The starting design is an antibody Fv modelled against a DUF6894 domain-containing protein from the Rhizobium/Agrobacterium group. Its VH domain reaches across the target's helical surface and a neighbouring acidic loop, while VL lies along a strand leading into that loop. The binding predictions here, structures and outcomes alike, come from computation and not from measurement.

Target sequence: MQTYFLHLNFLREYVVDTDGVELPDLEAAKIEARETIRELAAEYIKMGKPLTLWSIRICDADDRLLAEVASAEALHEVIAPVFNGPRGPDSHV

Starting design: VH: QVQLVQSGAEVKKPGASVKVSCKASGYILTFLPTHWVRQAPGQGLEWMGRIRFNNGSTKYAPRLQDRVTMTRDTSTSTVYMELSSLRSEDTAVYYCARPLLGPNPLEAVWGQGTTVTVSS VL: DVVMTQSPLSLPVTLGQPASISCKSSQSLNYNDGIYFLNWFQQRPGQSPRRLIYKASDRDSGVPDRFSGSGSGTDFTLKISRVEAEDVGVYYCMQSLRLPKTFGQGTRLEIK

This is the structural model for those sequences.
Amino acid sequence: MQTYFLHLNFLREYVVDTDGVELPDLEAAKIEARETIRELAAEYIKMGKPLTLWSIRICDADDRLLAEVASAEALHEVIAPVFNGPRGPDSHV
Amino acid sequence: QVQLVQSGAEVKKPGASVKVSCKASGYILTFLPTHWVRQAPGQGLEWMGRIRFNNGSTKYAPRLQDRVTMTRDTSTSTVYMELSSLRSEDTAVYYCARPLLGPNPLEAVWGQGTTVTVSS
Amino acid sequence: DVVMTQSPLSLPVTLGQPASISCKSSQSLNYNDGIYFLNWFQQRPGQSPRRLIYKASDRDSGVPDRFSGSGSGTDFTLKISRVEAEDVGVYYCMQSLRLPKTFGQGTRLEIK
């Protein structure tokens, strides 16, 4: 278990995680970040509000950036199929 | 609108335990922590600890860590704070507070407070 | 623990006049490149606390612009440019950089 600090990088504001979260490794922290982005996005969709979270920045105790999980990437994995259509983005048939 | 609704006032004897609930009446931010803060009569504020709703992770003030336990119930969107081995100096108003997803993600919502009276 | 010391503890103010509250921390609250995890709370009589200021100088949503925070390192100030009747209450500073999170003793603002 290690402590990771998951900062919320909003378009107009940076929310610092000063407490951190205990997770087994960086890959677990990336998974946590993706799940957090998706949870926040789902709530914004329910409220009809635009999501302004740009990314989650995963840092260690010394504020060293270990990874950055983009909201677009996390959401694209689950939403993209409905935008591409049955035959892909260039198909009308 | 999200509101935090706490359980009602309690009167306890020294040595007993008290468990205060804090229920969100709307969307909960499972990633962001719920904090507990208490205020003795005529006194200032004391941070007791926090719990993350998504995984139950807790951090407690060292002064209280041997006597405080925080839990959550995902099915009811409720956080609990239990304080054991009560003393007269634990008489206080106990507040829960948490960040709110609104126009400003840094906005905090506070519960109405729960009065706990410890008397012999 | 980081000790937070407020002054004054009692602050009688004439309506429409400015008010100033000092908060000193026993350790630097600098997070990174001038970001300070110093918060200001207002507690009106009979109410739950309300955050006014975070990161030393950023106002929370719905907080009037007559409230301003400043300071760096260990020395911080809350200012009210023109005190109104609704400003009566107790004001607390709080550091949120280190655990346990700690509050100042409070400053009671009263209209004289």

Numbering is sequential along each chain. Binder residues are marked VH or VL, and unmarked residues belong to the target.

In CDR-H1, VH Tyr27, VH Leu29 and VH Phe31 rest against the helical surface, and VH Thr30 hydrogen-bonds to Glu39. In CDR-H2, VH Arg50 and VH Arg52 form salt bridges with Asp19 and Asp17, respectively. CDR-H3 covers hydrophobic residues including Phe10, Val15 and Leu40, while VL gathers around Val16, Thr18 and Asp63. Each variant is compared with the baseline, the best design so far.

The swap VH Y27G leaves predicted affinity about level. Removing the ring ends its contact with Glu43, but VH Leu29 now touches that residue, which may compensate. The starting design remains the baseline.

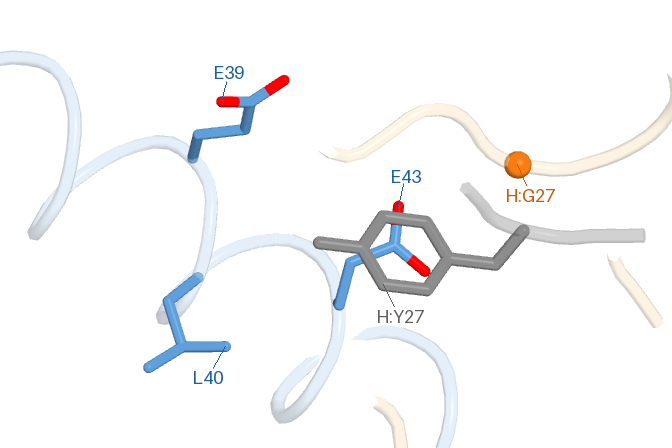
VH Y27G near Glu39, Leu40 and Glu43, with the old side chain in gray, the new residue in orange and the target's residues in blue. Only one of the repeated predictions is pictured each time, with dashes for its possible hydrogen bonds; some don't hold up in repeat predictions, and the text doesn't count them.

With VH T30V, predicted affinity falls sharply. Threonine hydrogen-bonds to Glu39 through both backbone and side chain, whereas the variant cannot be placed reliably on the target. Valine is similar in size but has no hydroxyl, so losing that partner for the carboxylate is the likely cause.

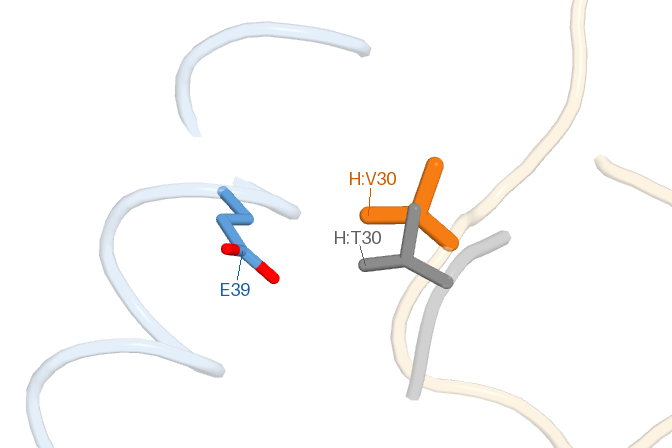
VH T30V beside Glu39.

Combining VH T30E with VL Y31R has a strongly negative predicted effect. No dependable pose emerges. The glutamate would bring like charge up to Glu39, and the arginine replaces a ring that lies against Val16 and hydrogen-bonds to His7 and Asp63. Either swap could be responsible.

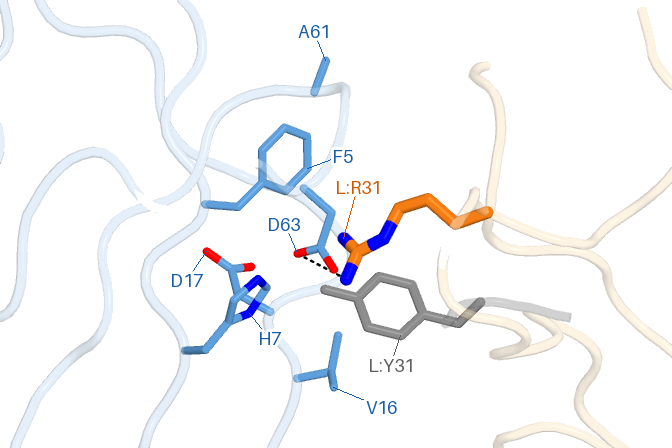
VL Y31R among target residues including His7, Val16 and Asp63.

VH K59E and VL Y31H together make predicted affinity fall steeply. The binding geometry is uncertain here too. VH Lys59 only grazes Asp19 and Glu22, but a glutamate could be repelled by both, while histidine offers Val16 a smaller, more polar ring. The two effects cannot be separated.

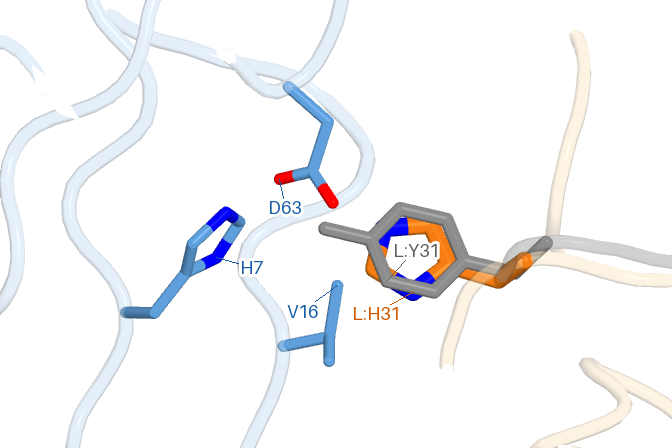
VL Y31H, laid onto the earlier design's pose, with His7, Val16 and Asp63.

For VH N104Y with VL F37M, predicted affinity rises. VH Asn104 hardly reaches Glu13, whereas the tyrosine's backbone hydrogen-bonds to Tyr44. The methionine keeps phenylalanine's contacts with Val16 and Thr18, perhaps fitting them more flexibly, and VL Tyr54 settles against Glu13. Neither swap can be credited alone, and both enter the baseline.

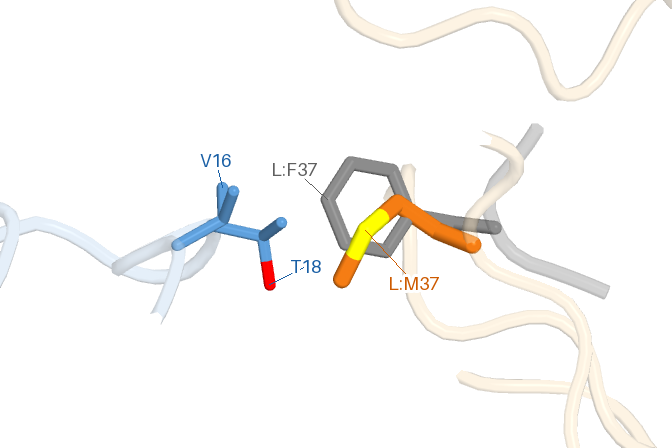
VL F37M against Val16 and Thr18.

The predicted effect of VH Y27I, VH R52F and VL Y54F is large and negative. The variant has no convincing placement. Phenylalanine cannot reproduce the salt bridge from VH Arg52 to Asp17 or its hydrogen bond to the Gly20 backbone. The other swaps remove a ring from Glu43 and a hydroxyl that now bonds to Glu13, so the cost may be shared.

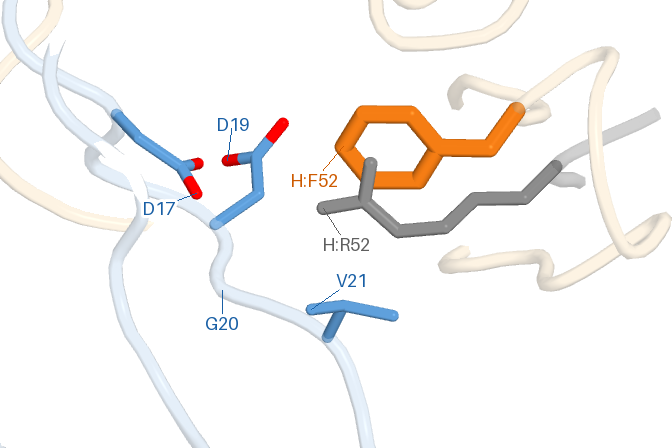
VH R52F beside Asp17, Asp19, Gly20 and Val21.

Predicted affinity falls a long way with VL K55F alone. In the baseline, the lysine forms a salt bridge with Glu13 and a hydrogen bond to the Tyr14 backbone. The variant's pose is unresolved, but phenylalanine can make neither interaction, suggesting that this site needs a positively charged donor.

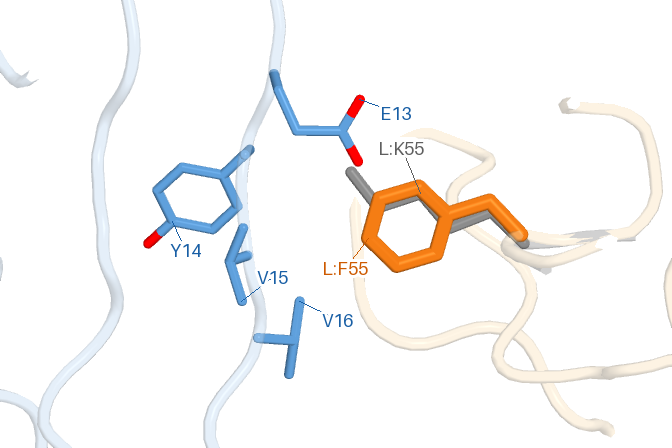
VL K55F, superimposed on the earlier design's pose, with Glu13, Tyr14, Val15 and Val16.

Pairing VH R52Q with VH N54E brings a large fall in predicted affinity. Without a trustworthy pose, the explanation rests on the old contacts. Glutamine removes the positive charge facing Asp17, and glutamate puts a negative one where asparagine hydrogen-bonds to Glu32. Both plausibly suit this acidic surface poorly.

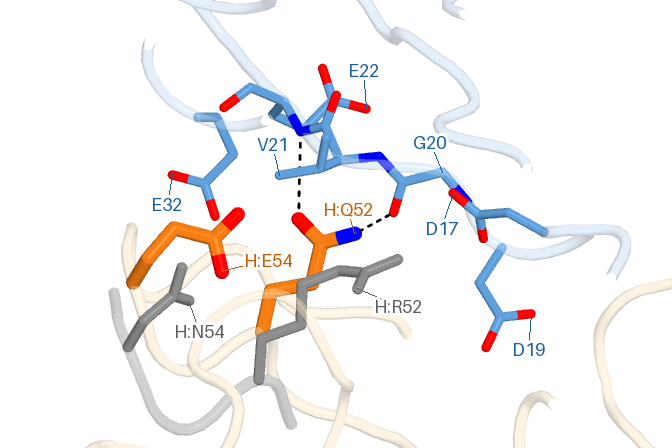
VH R52Q and VH N54E with target residues including Asp17, Asp19, Glu22 and Glu32.

VH G102A is essentially neutral for predicted affinity. Glycine only brushes Glu13, and alanine makes no lasting target contact. VL Leu99 picks up a contact with Asp19, but the baseline stays as it is.

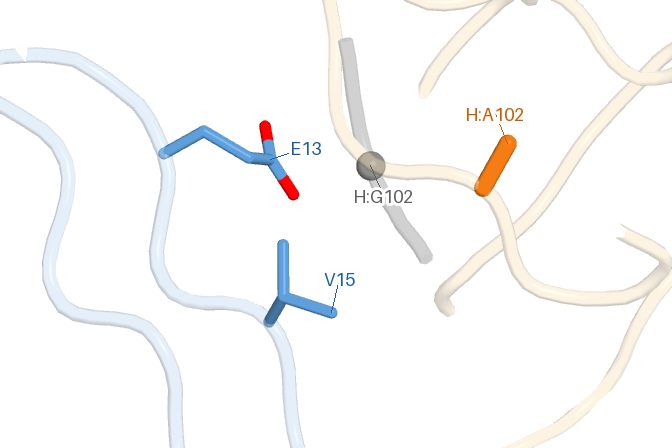
VH G102A near Glu13 and Val15.

With VH R52K, VH L106R and VL M37L, predicted affinity holds roughly steady. The lysine only skims the loop that VH Arg52 grips, and the VL leucine keeps Val16 but loses Thr18. Meanwhile, the swap at VH 106 trades packing against Phe10 for a salt bridge with Glu43. Gains and losses may cancel, and the variant is not adopted.

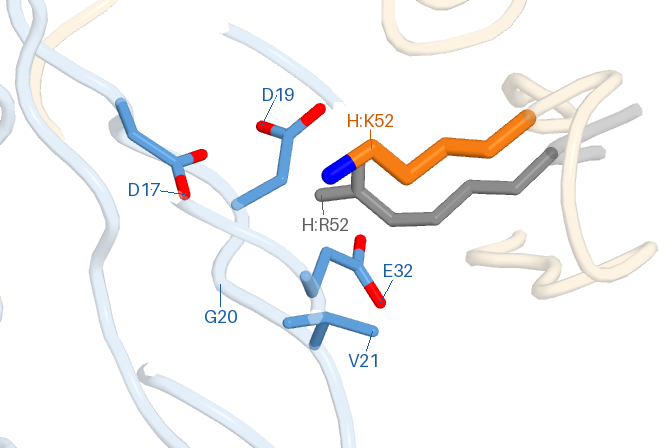
VH R52K with Asp17, Asp19, Gly20, Val21 and Glu32.

VH P103N makes little difference to predicted affinity. Proline's contact with Glu13 disappears, and asparagine finds no stable partner. A new salt bridge between VH Lys59 and Glu22 may offset the loss. The proline stays.

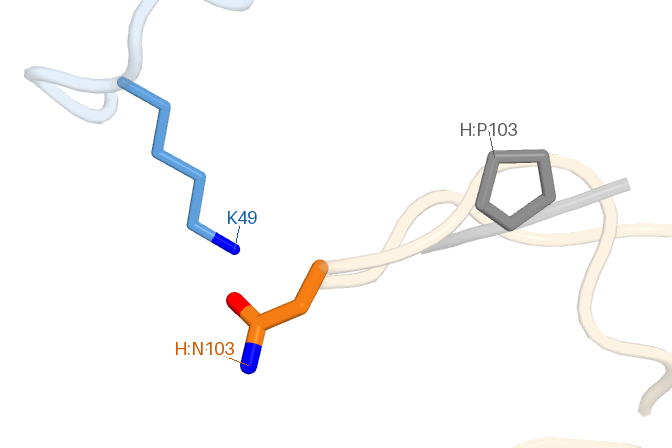
VH P103N near Lys49, with the old binder laid onto the new pose.

The framework swap VL Y54L has a negative predicted effect. Tyrosine both leans on Glu13 and hydrogen-bonds to it, while the shorter, nonpolar leucine does neither. VH Leu29 and VH Thr30 also lose interactions with Glu39, so the cost may extend beyond the swapped site.

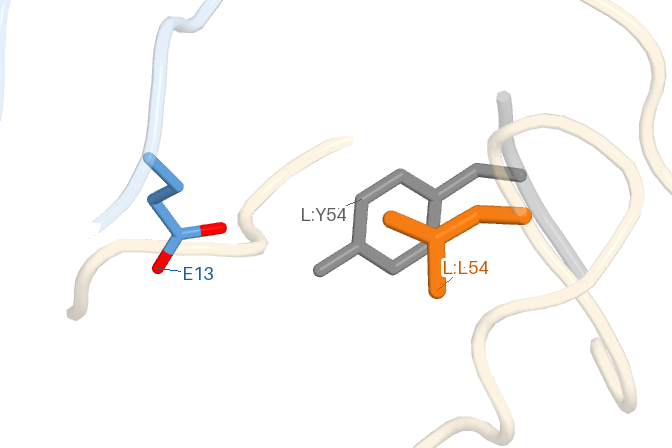
VL Y54L beside Glu13.

When VH R52K is combined with VH Y104D, predicted affinity falls. Lysine keeps the Asp17 salt bridge but loses arginine's contacts with Gly20 and Val21, and the backbone bond from VH 104 to Tyr44 disappears. The lysine's earlier appearance in a neutral variant casts some suspicion on the aspartate, though neither swap is isolated.

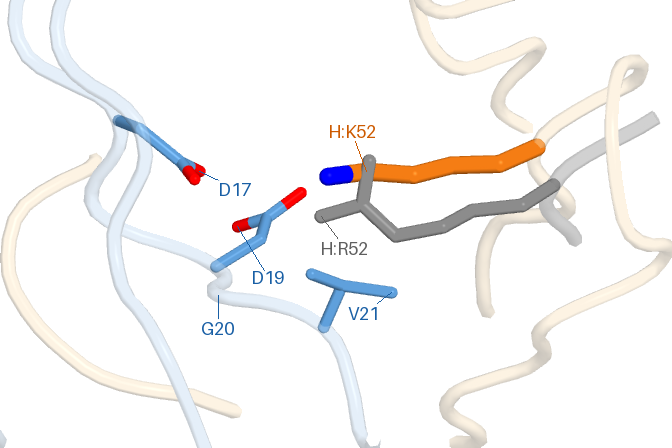
VH R52K facing Asp17, Asp19, Gly20 and Val21.

For VH L106R, VL D58N and VL S96D, the predicted effect is positive. The arginine gives up leucine's contact with Phe10 and this time forms a salt bridge with Glu13, while the asparagine removes a negative charge near that same glutamate. VL Asp96 keeps serine's backbone bond to Thr18, and CDR-H1 gains contacts with Glu39. Better charge matching around Glu13 is a reasonable explanation, although the individual contributions are unknown. All three swaps join the baseline.

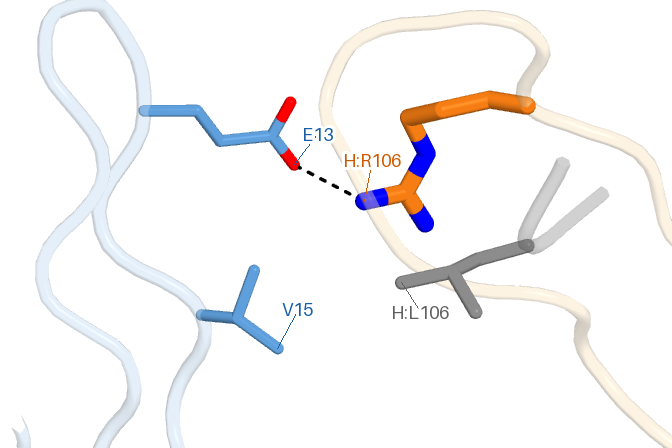
VH L106R with Glu13 and Val15, the old binder laid onto the new pose.

VH G102L, VH Y104G and VL Y31F together leave predicted affinity about unchanged. The leucine reaches Glu43, Tyr44 and Met47, and the glycine replaces a tyrosine that by now only grazes Tyr44. VL Phe31 loses the hydrogen bonds to His7 and Asp63 but still nestles against both and against Val16. The ring may therefore matter more than its hydroxyl, unless the new leucine masks a loss. None of these swaps is kept.

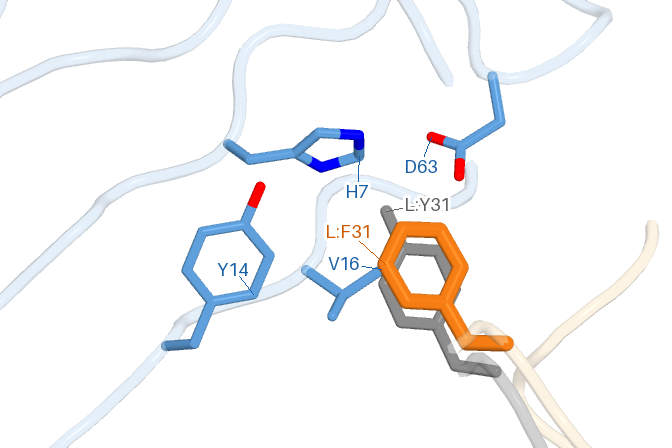
VL Y31F among His7, Tyr14, Val16 and Asp63.

With VL G34D, predicted affinity rises. Neither glycine nor aspartate holds a target contact, so direct interactions do not explain the result. Elsewhere, VL Ile35 meets Val16, VH Asn55 hydrogen-bonds to Glu32 and VH Lys59 pairs with Glu22, while VL Tyr54 lets go of Glu13. The swap may act by adjusting CDR-L1 or the seating of the Fv, and it is carried forward.

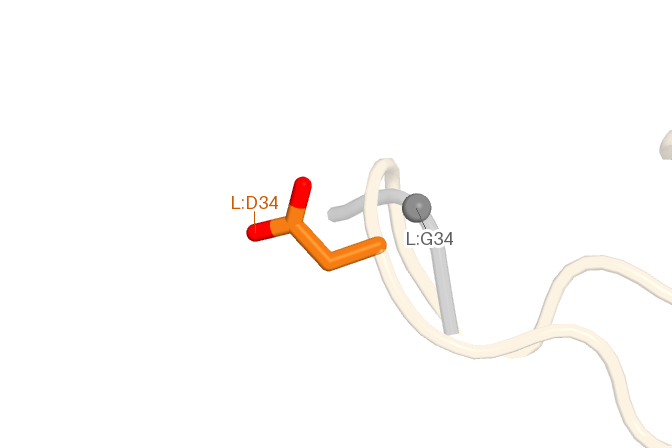
VL G34D, with no target residue close enough to be drawn.

VH L101I has no clear effect on predicted affinity. Isoleucine keeps leucine's contact with Leu8 and also touches Val15, suggesting that this hydrophobic patch accepts either shape. The baseline retains leucine.

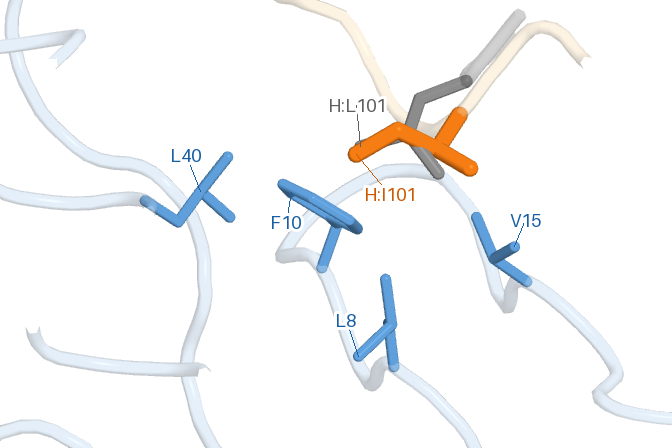
VH L101I with Leu8, Phe10, Val15 and Leu40.

The best design overall carries N104Y and L106R in VH, and G34D, F37M, D58N and S96D in VL. Its predicted affinity is far above that of the start, and its interface is modelled with confidence.

Final design: VH: QVQLVQSGAEVKKPGASVKVSCKASGYILTFLPTHWVRQAPGQGLEWMGRIRFNNGSTKYAPRLQDRVTMTRDTSTSTVYMELSSLRSEDTAVYYCARPLLGPYPREAVWGQGTTVTVSS VL: DVVMTQSPLSLPVTLGQPASISCKSSQSLNYNDDIYMLNWFQQRPGQSPRRLIYKASNRDSGVPDRFSGSGSGTDFTLKISRVEAEDVGVYYCMQDLRLPKTFGQGTRLEIK

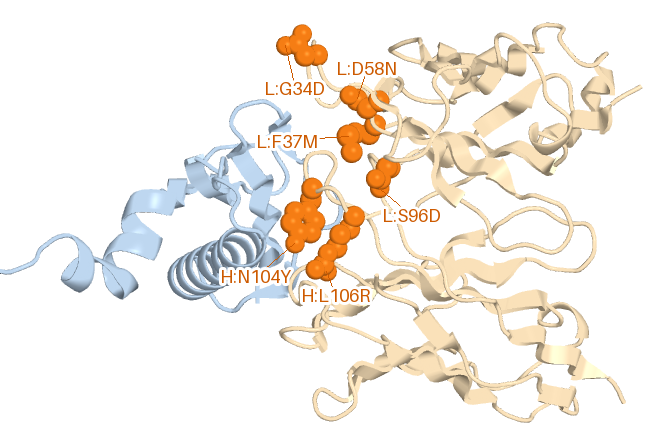
The whole final complex, with the target in pale blue, the binder in pale orange and the side chains that differ from the start as orange spheres.

The predictions favor a binder that meets this target's acidic residues with positive charges and hydrogen-bond donors. VH Arg50, VH Arg52 and VH Lys59 cover Asp17, Asp19 and Glu22, while VH Asn54 and VH Asn55 bond to Glu32. The clearest single-swap evidence supports the hydroxyl of VH Thr30 at Glu39 and the amine of VL Lys55 at Glu13 and the Tyr14 backbone.

Around these polar anchors, the favored design places aromatic rings at VH 31 and VL 31, an aliphatic side chain at VH 101 against Leu8, and hydrophobic ones at VL 35 and VL 37 over Val16. VL Lys101 and the backbone of VL 96 hold Thr18. VH 27, VH 102 and VH 103 appear more tolerant of change.

The predictions argue against replacing the polar anchors with nonpolar side chains, trading VL Tyr54 for leucine, or pointing new carboxylates at the target's own. Acidic residues can be accommodated where they face no target partner or bond through their backbone, as at VL 34 and VL 96.